Design review of a minibinder against a DUF302 domain-containing protein

The binder covered a surface of helices and loops on the DUF302 domain-containing protein of Desulfovibrio vulgaris, where prolines and methionines lay among acidic and basic side chains.

Target sequence: MNAPSPVHHCNAPAEVVWQRVLSMLETLGATVFCTVDHAANASKAGMELPFCRVAIFGKAEVGTPLMQTAPDIALDLPLRCMVREDAGRTVFIHLSPERLAKEYGIPDDHPSLRMMQGALRKLTAAAQGHTA

Starting binder, 93 residues: SHHLSDEEIDREFERILRELLREYGFSEEAFERFLGKLAYTKEELREGYRATVRYAERYREIELIKAMIAYFRSIFEAARRLAAREGVDLRRR

In silico complex, binder last:
């Protein structure tokens, strides 16, 4: 079971934070494989959900070595991050590479974990409005 | 068995970087400028390379060094795309 990152609070509307995240993914050269708009899906089903969007993203150069080390990790790759509204506040959440590695027996000094941690740090900073 | 020193690893990193600069047609100064625009630093790449070599030594995983070089290529490709969008001469500072 994969636990998410700590909740990161963002001082901007969710749509703005979402656009910051997508822009940083492009800057980093990551592939966005798909996005999921849970609020739109809920609305189509006649139900309500606050803003909630997930991006599924990665680079083969980062993920492939992890899958070579522990093939079953492919079930939980590529990485995911989410922007959602929580009681009128915007939050950013992502998978924890450290907890993912623990679940699949990846050594904690595996170089792909360092790369994932770096990318997620940059994404979190961007979500919070700290990019130039 | 033989373990590379940090200095030996850093020299190998610089050699790889020079080869990629030549392959992609970047001056070092232009590459570092675009690297910053892509939210990377040269030190981050160096630290990543060193960590990769240490891991490969510990776990006998030589193919990870190739994966790290492929990762560097992906960053060079992103830098080349950005430079093309801006119309910037790769050989200029």
């Amino acid at each position: 079971m994969n636990a998410p990152s700590p909740v990161h609070h963002c001082n901007a509307p969710a749509e703005v934070v979402w656009q910051r995240v997508l822009s940083m993914l492009e800057t980093l050269g990551a592939t966005v494989f798909c996005t999921v708009d849970h609020a739109a899906n809920a609305s189509k089903a006649g139900m309500e959900l606050p803003f909630c969007r997930v991006a599924i993203f990665g680079k083969a150069e980062v993920g492939t070595p992890l899958m070579q080390t522990a093939p079953d990790i492919a079930l939980d790759l590529p990485l995911r991050c989410m922007v959602r509204e929580d009681a009128g506040r915007t939050v950013f959440i992502h998978l924890s590479p450290e907890r993912l590695a623990k679940e699949y027996g990846i050594p904690d000094d595996h170089p792909s974990l360092r790369m994932m941690q770096g990318a997620l740090r940059k994404l979190t900073a961007a979500a919070q409005g700290h990019t130039a | 068995s033989h373990h590379l020193s940090d200095e030996e690893i850093d020299r190998e990193f610089e050699r790889i970087l020079r080869e990629l600069l030549r392959e992609y047609g970047f001056s070092e100064e232009a590459f570092e400028r675009f690297l910053g625009k892509l939210a990377y630093t040269k030190e981050e790449l160096r630290e990543g390379y060193r960590a990769t070599v240490r891991y490969a030594e510990r776990y006998r995983e030589i193919e990870l060094i190739k994966a790290m070089i492929a990762y560097f290529r992906s960053i060079f490709e992103a830098a080349r795309r950005l430079a093309a969008r801006e119309g910037v001469d790769l050989r200029r500072r």

All structures and binding effects here were computed, so they are plausible estimates rather than measurements.

Initially, the binder's loop residues A39 and Y40 rested on target M24 and L28. Its third helix ran from target K122 to the P107–P111 stretch, and its fourth covered target K59, P65 and M115. Each mutant was built from the best design so far and compared with it.

The first mutant changed A to I at position 39, R to S at 58, A to P at 67 and M to P at 68, and ranked far lower. It could not be placed reliably. Removing R58's salt bridge to target D109 and M68's packing on target M115 may have hurt, as may adjacent prolines in a helix.

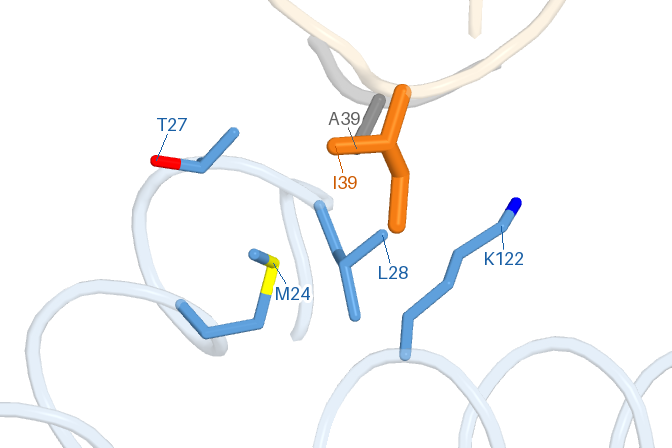
A to I at 39, overlaid on the earlier pose, with the old side chain gray, the new orange, and target M24, T27, L28 and K122 blue. Here and below, any dashes link polar atoms that lie close in one sampled model; some don't hold up in repeat predictions, and the text doesn't count them.

Changing E to D at position 44, A to P at 67 and Y to D at 71 was predicted to be very damaging. E44 had paired with target K122, and Y71 had covered target K59, E61, V62 and M115. No dependable pose showed what replaced those contacts.

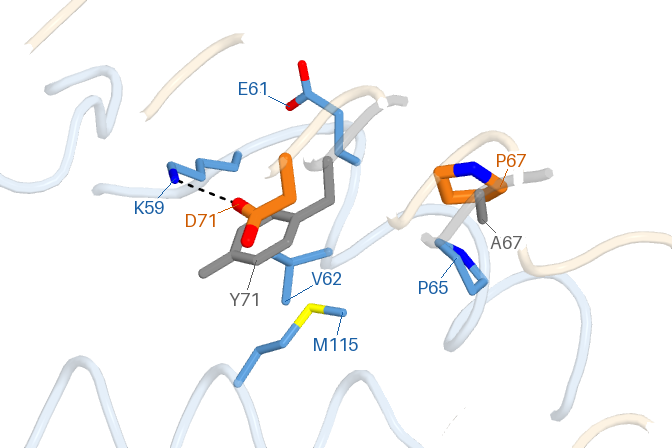
Y to D at 71 and A to P at 67, near target K59, E61 and P65.

With R to Y at position 58, L to H at 64, A to V at 70 and Y to L at 71, predicted affinity fell steeply. Placement was uncertain, but tyrosine lacks the charge that paired with target D109, and histidine may suit target P65 and P111 less than leucine did.

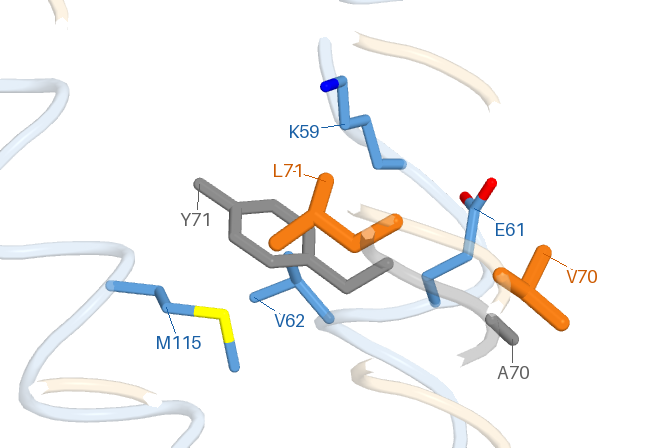
Y to L at 71 and A to V at 70, near target K59, E61 and M115.

The combination of G to D at position 48, R to K at 58, A to L at 70 and Y to D at 71 ranked higher. D48 gained a salt bridge to target R114 and packed against target M115, while K58 kept the bridge to target D109. D71 paired with target K59, despite nearing the like charge of target E61, which L70 only grazed. Charge pairing plausibly helped, though no edit was isolated. All four were carried forward.

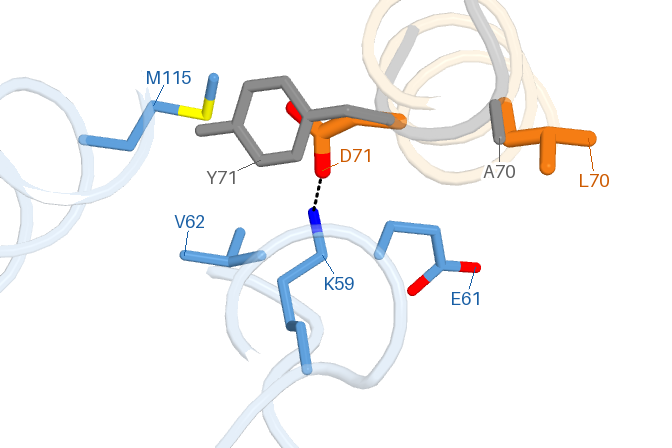
Y to D at 71 and A to L at 70, near target K59, E61 and M115.

Next came L to I at position 17, G to P at 36 and E to D at 44, together predicted to be harmful. The first two had no lasting target contact. D44, perhaps too short, lost the salt bridge to target K122, and binder Y40 lost its hydrogen bond to the target's L28 backbone.

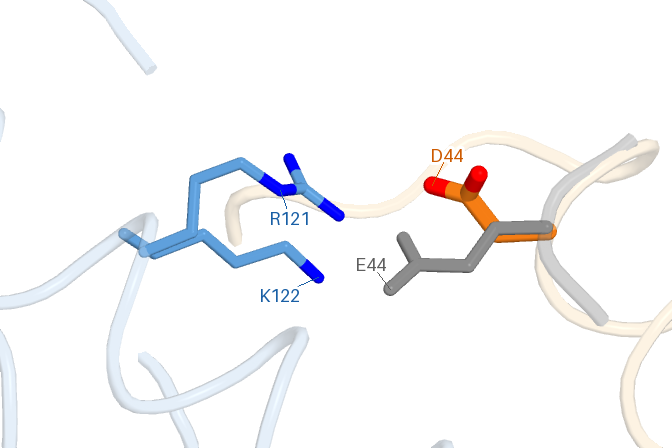
E to D at 44, beside target R121 and K122.

A mutant with A to D at position 51, T to Q at 52, S to A at 74 and R to Y at 85 was far inferior by the score. Its pose was unresolved. Alanine cannot make S74's hydrogen bond to target K59, and glutamine may have fitted poorly where T52 met target P111.

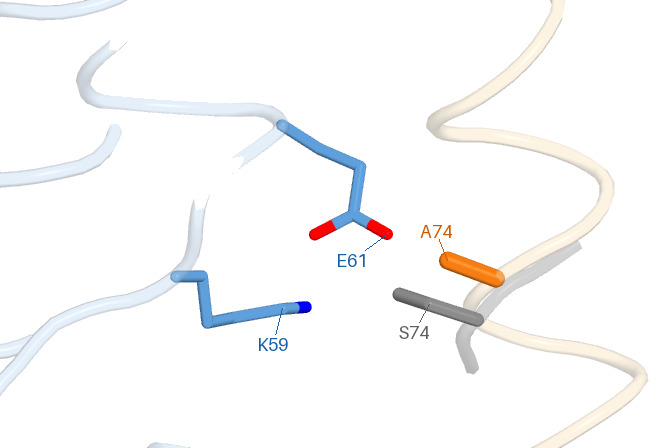
S to A at 74, overlaid on the earlier pose near target K59 and E61.

Editing E to R at position 44, D to N at 48, L to I at 64 and D to N at 71 lowered predicted affinity sharply. Their salt bridges to target K122, R114 and K59 disappeared, although N48 hydrogen-bonded to R114 and I64 preserved the packing at its site. R44 sat near target R114 and R121, suggesting repulsion.

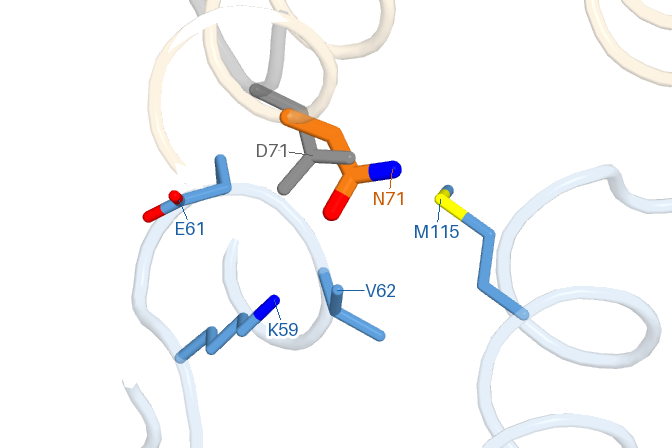
D to N at 71, among target K59, E61 and M115.

The set L to H at position 38, Y to E at 40 and A to S at 67 ranked lower. H38 hydrogen-bonded to target T27 and E40 paired with target K122. These gains apparently did not repay the loss of Y40's hold on target L28 and binder A39's contacts with target M24 and K122.

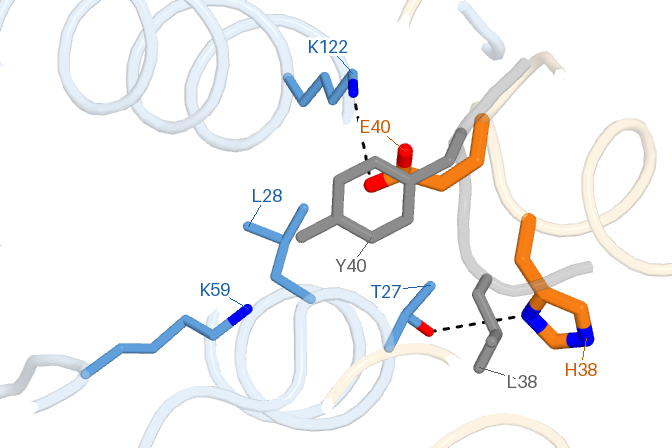
Y to E at 40 and L to H at 38, near target T27, L28 and K122.

Together, D to E at position 48, Y to F at 55, Y to W at 59 and L to E at 70 were predicted to be very harmful. No reliable complex emerged. The tyrosines had fitted against the target's P107–P111 stretch, which may be sensitive to ring chemistry, and E70 may have repelled target E61.

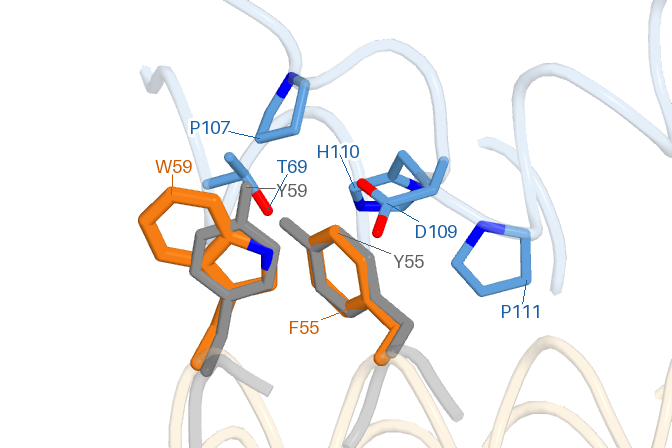
Y to F at 55 and Y to W at 59, near target P107, D109 and P111.

The mutant bearing K to Y at position 37, A to Y at 51, L to F at 64 and L to P at 70 ranked much lower. Y51 added contacts with target D109 and P111, and F64 exchanged target P111 for H110. However, binder Y55 and Y59 left target P107, and binder E47 lost its bridge to target R114. The larger rings may have displaced the third helix.

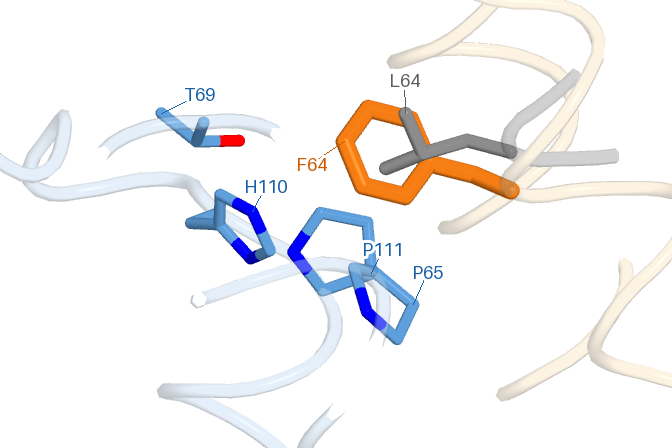
L to F at 64, beside target P65, H110 and P111.

After K to N at position 37, L to F at 38 and Y to Q at 59, predicted affinity fell. F38 settled against target T27, but Q59 gave up target P107 and binder A39 left target M24, which probably mattered more.

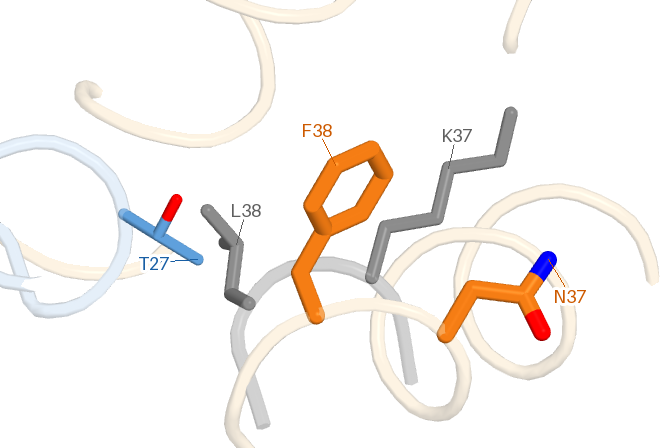
L to F at 38 and K to N at 37, near target T27, with the old binder overlaid on the new pose.

Combining A to W at position 39, E to S at 44, A to R at 67 and S to W at 74 was predicted to be severely damaging. The pose was doubtful. E44's bridge to target K122 was no longer possible, and tryptophans may have crowded sites where small residues had met target M24 and K59.

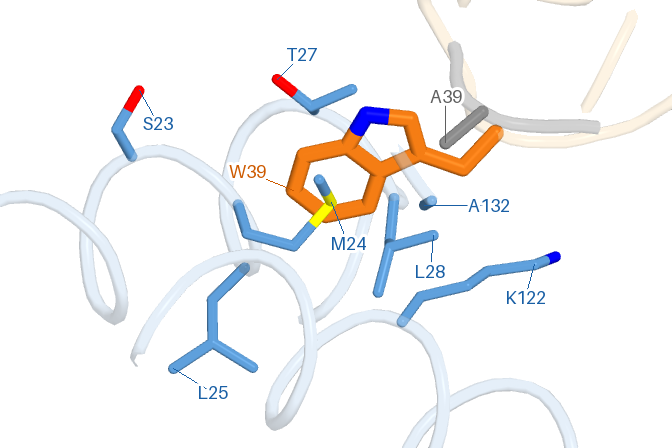
A to W at 39, overlaid on the earlier pose near target M24, L28 and K122.

The edits E to Q at position 47, K to Y at 58 and L to H at 70 gave a mutant greatly inferior by the score. H70 gained a hydrogen bond to target E61, but the other edits removed salt bridges to target R114 and D109, the likely cost.

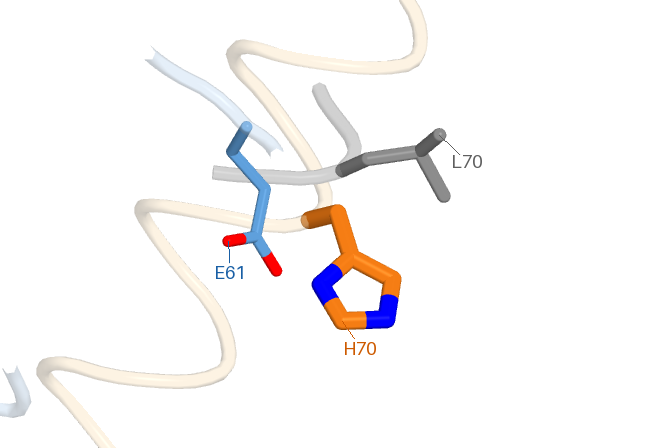
L to H at 70, beside target E61.

With A to L at position 39, T to E at 52, E to I at 61 and L to N at 70, the binder ranked far lower. Without a trustworthy pose, the cause stayed unclear. Extra bulk beside target M24 or a charge against target P111 could have contributed.

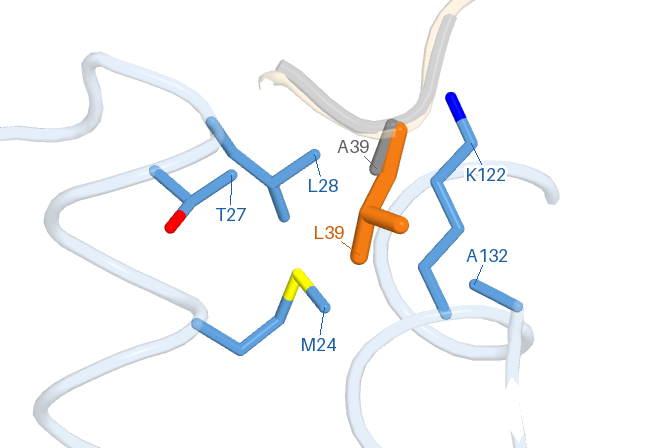
A to L at 39, overlaid on the earlier pose near target M24, L28 and K122.

For L to F at position 38, E to I at 47, I to P at 75 and R to D at 85, the fall in predicted affinity was large. The binder found no convincing placement. Isoleucine could not replace E47's bridge to target R114, and proline may have distorted the fourth helix.

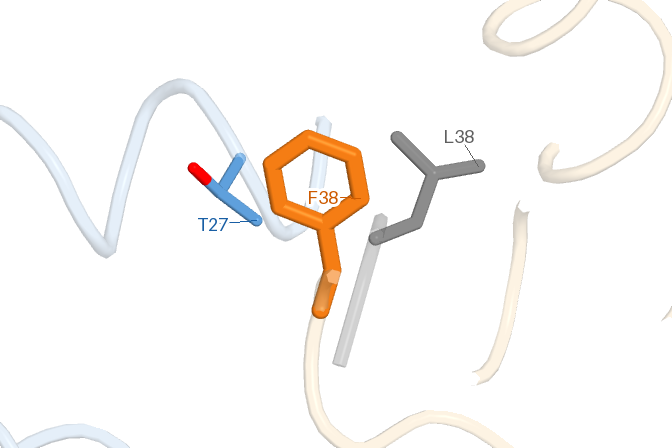
L to F at 38, overlaid on the earlier pose beside target T27.

Changing G to P at position 36, L to I at 64 and A to P at 67 was predicted to be advantageous. P67 packed against target P65, which alanine had only brushed, I64 retained target P65 and P111, and P36 made no lasting contact. Binder Y59 gained a hydrogen bond to target D109, binder A51 settled onto target R114, and binder D71 eased away from target E61, though binder Y40 lost its bond to the target's L28 backbone. Each edit had appeared in a lower-ranked mutant, so context evidently mattered. All three were kept.

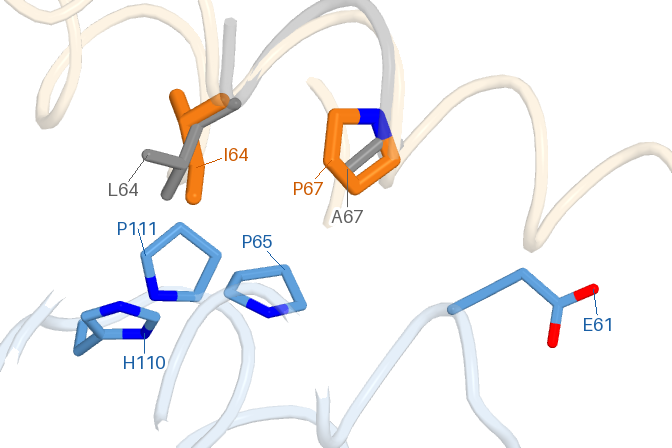
L to I at 64 and A to P at 67, near target E61, P65 and P111.

A mutant with E to K at position 47, A to V at 51, Y to L at 55 and D to E at 71 ranked much lower. Its placement was unreliable. K47 reversed a charge that had faced target R114, and leucine probably could not match Y55's coverage of target P107, D109, H110 and P111.

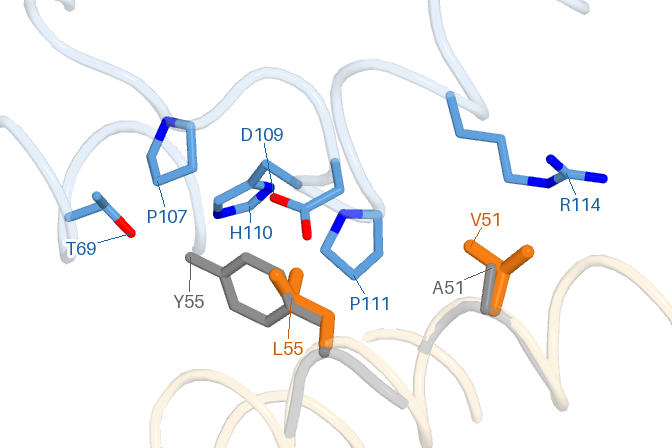
Y to L at 55 and A to V at 51, overlaid on the earlier pose near target P107, P111 and R114.

The best design overall carried P36, D48, K58, I64, P67, L70 and D71. It ranked far above the start, with a confidently predicted interface in which binder R81 and R85 also engaged target E26.

Final sequence: SHHLSDEEIDREFERILRELLREYGFSEEAFERFLPKLAYTKEELREDYRATVRYAEKYREIEIIKPMILDFRSIFEAARRLAAREGVDLRRR

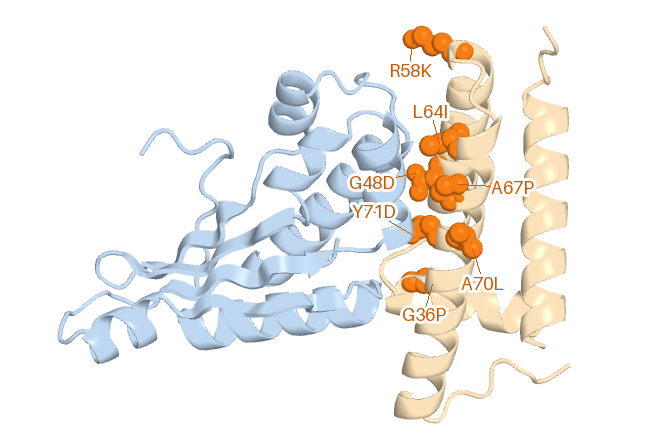
The final complex, with the target pale blue, the binder pale orange and side chains changed from the start as orange spheres.

The predictions favored a binder that matched the target's charges: E44 opposite target K122, E47 and D48 opposite target R114, D71 opposite target K59, and a basic residue at 58 opposite target D109. They also favored tyrosines at 55 and 59 along the target's P107–P111 stretch, with nonpolar I64, P67 and M68 against the target's P65, P111 and M115 patch. Small residues at 39 and 74 met target M24 and K59, and Y40 covered target L28. Because edits always came in groups, these individual preferences remained inferences. The predictions argued against neutralizing or reversing the paired charges, enlarging position 39, replacing those tyrosines, or trading established packing and salt bridges for new contacts nearby.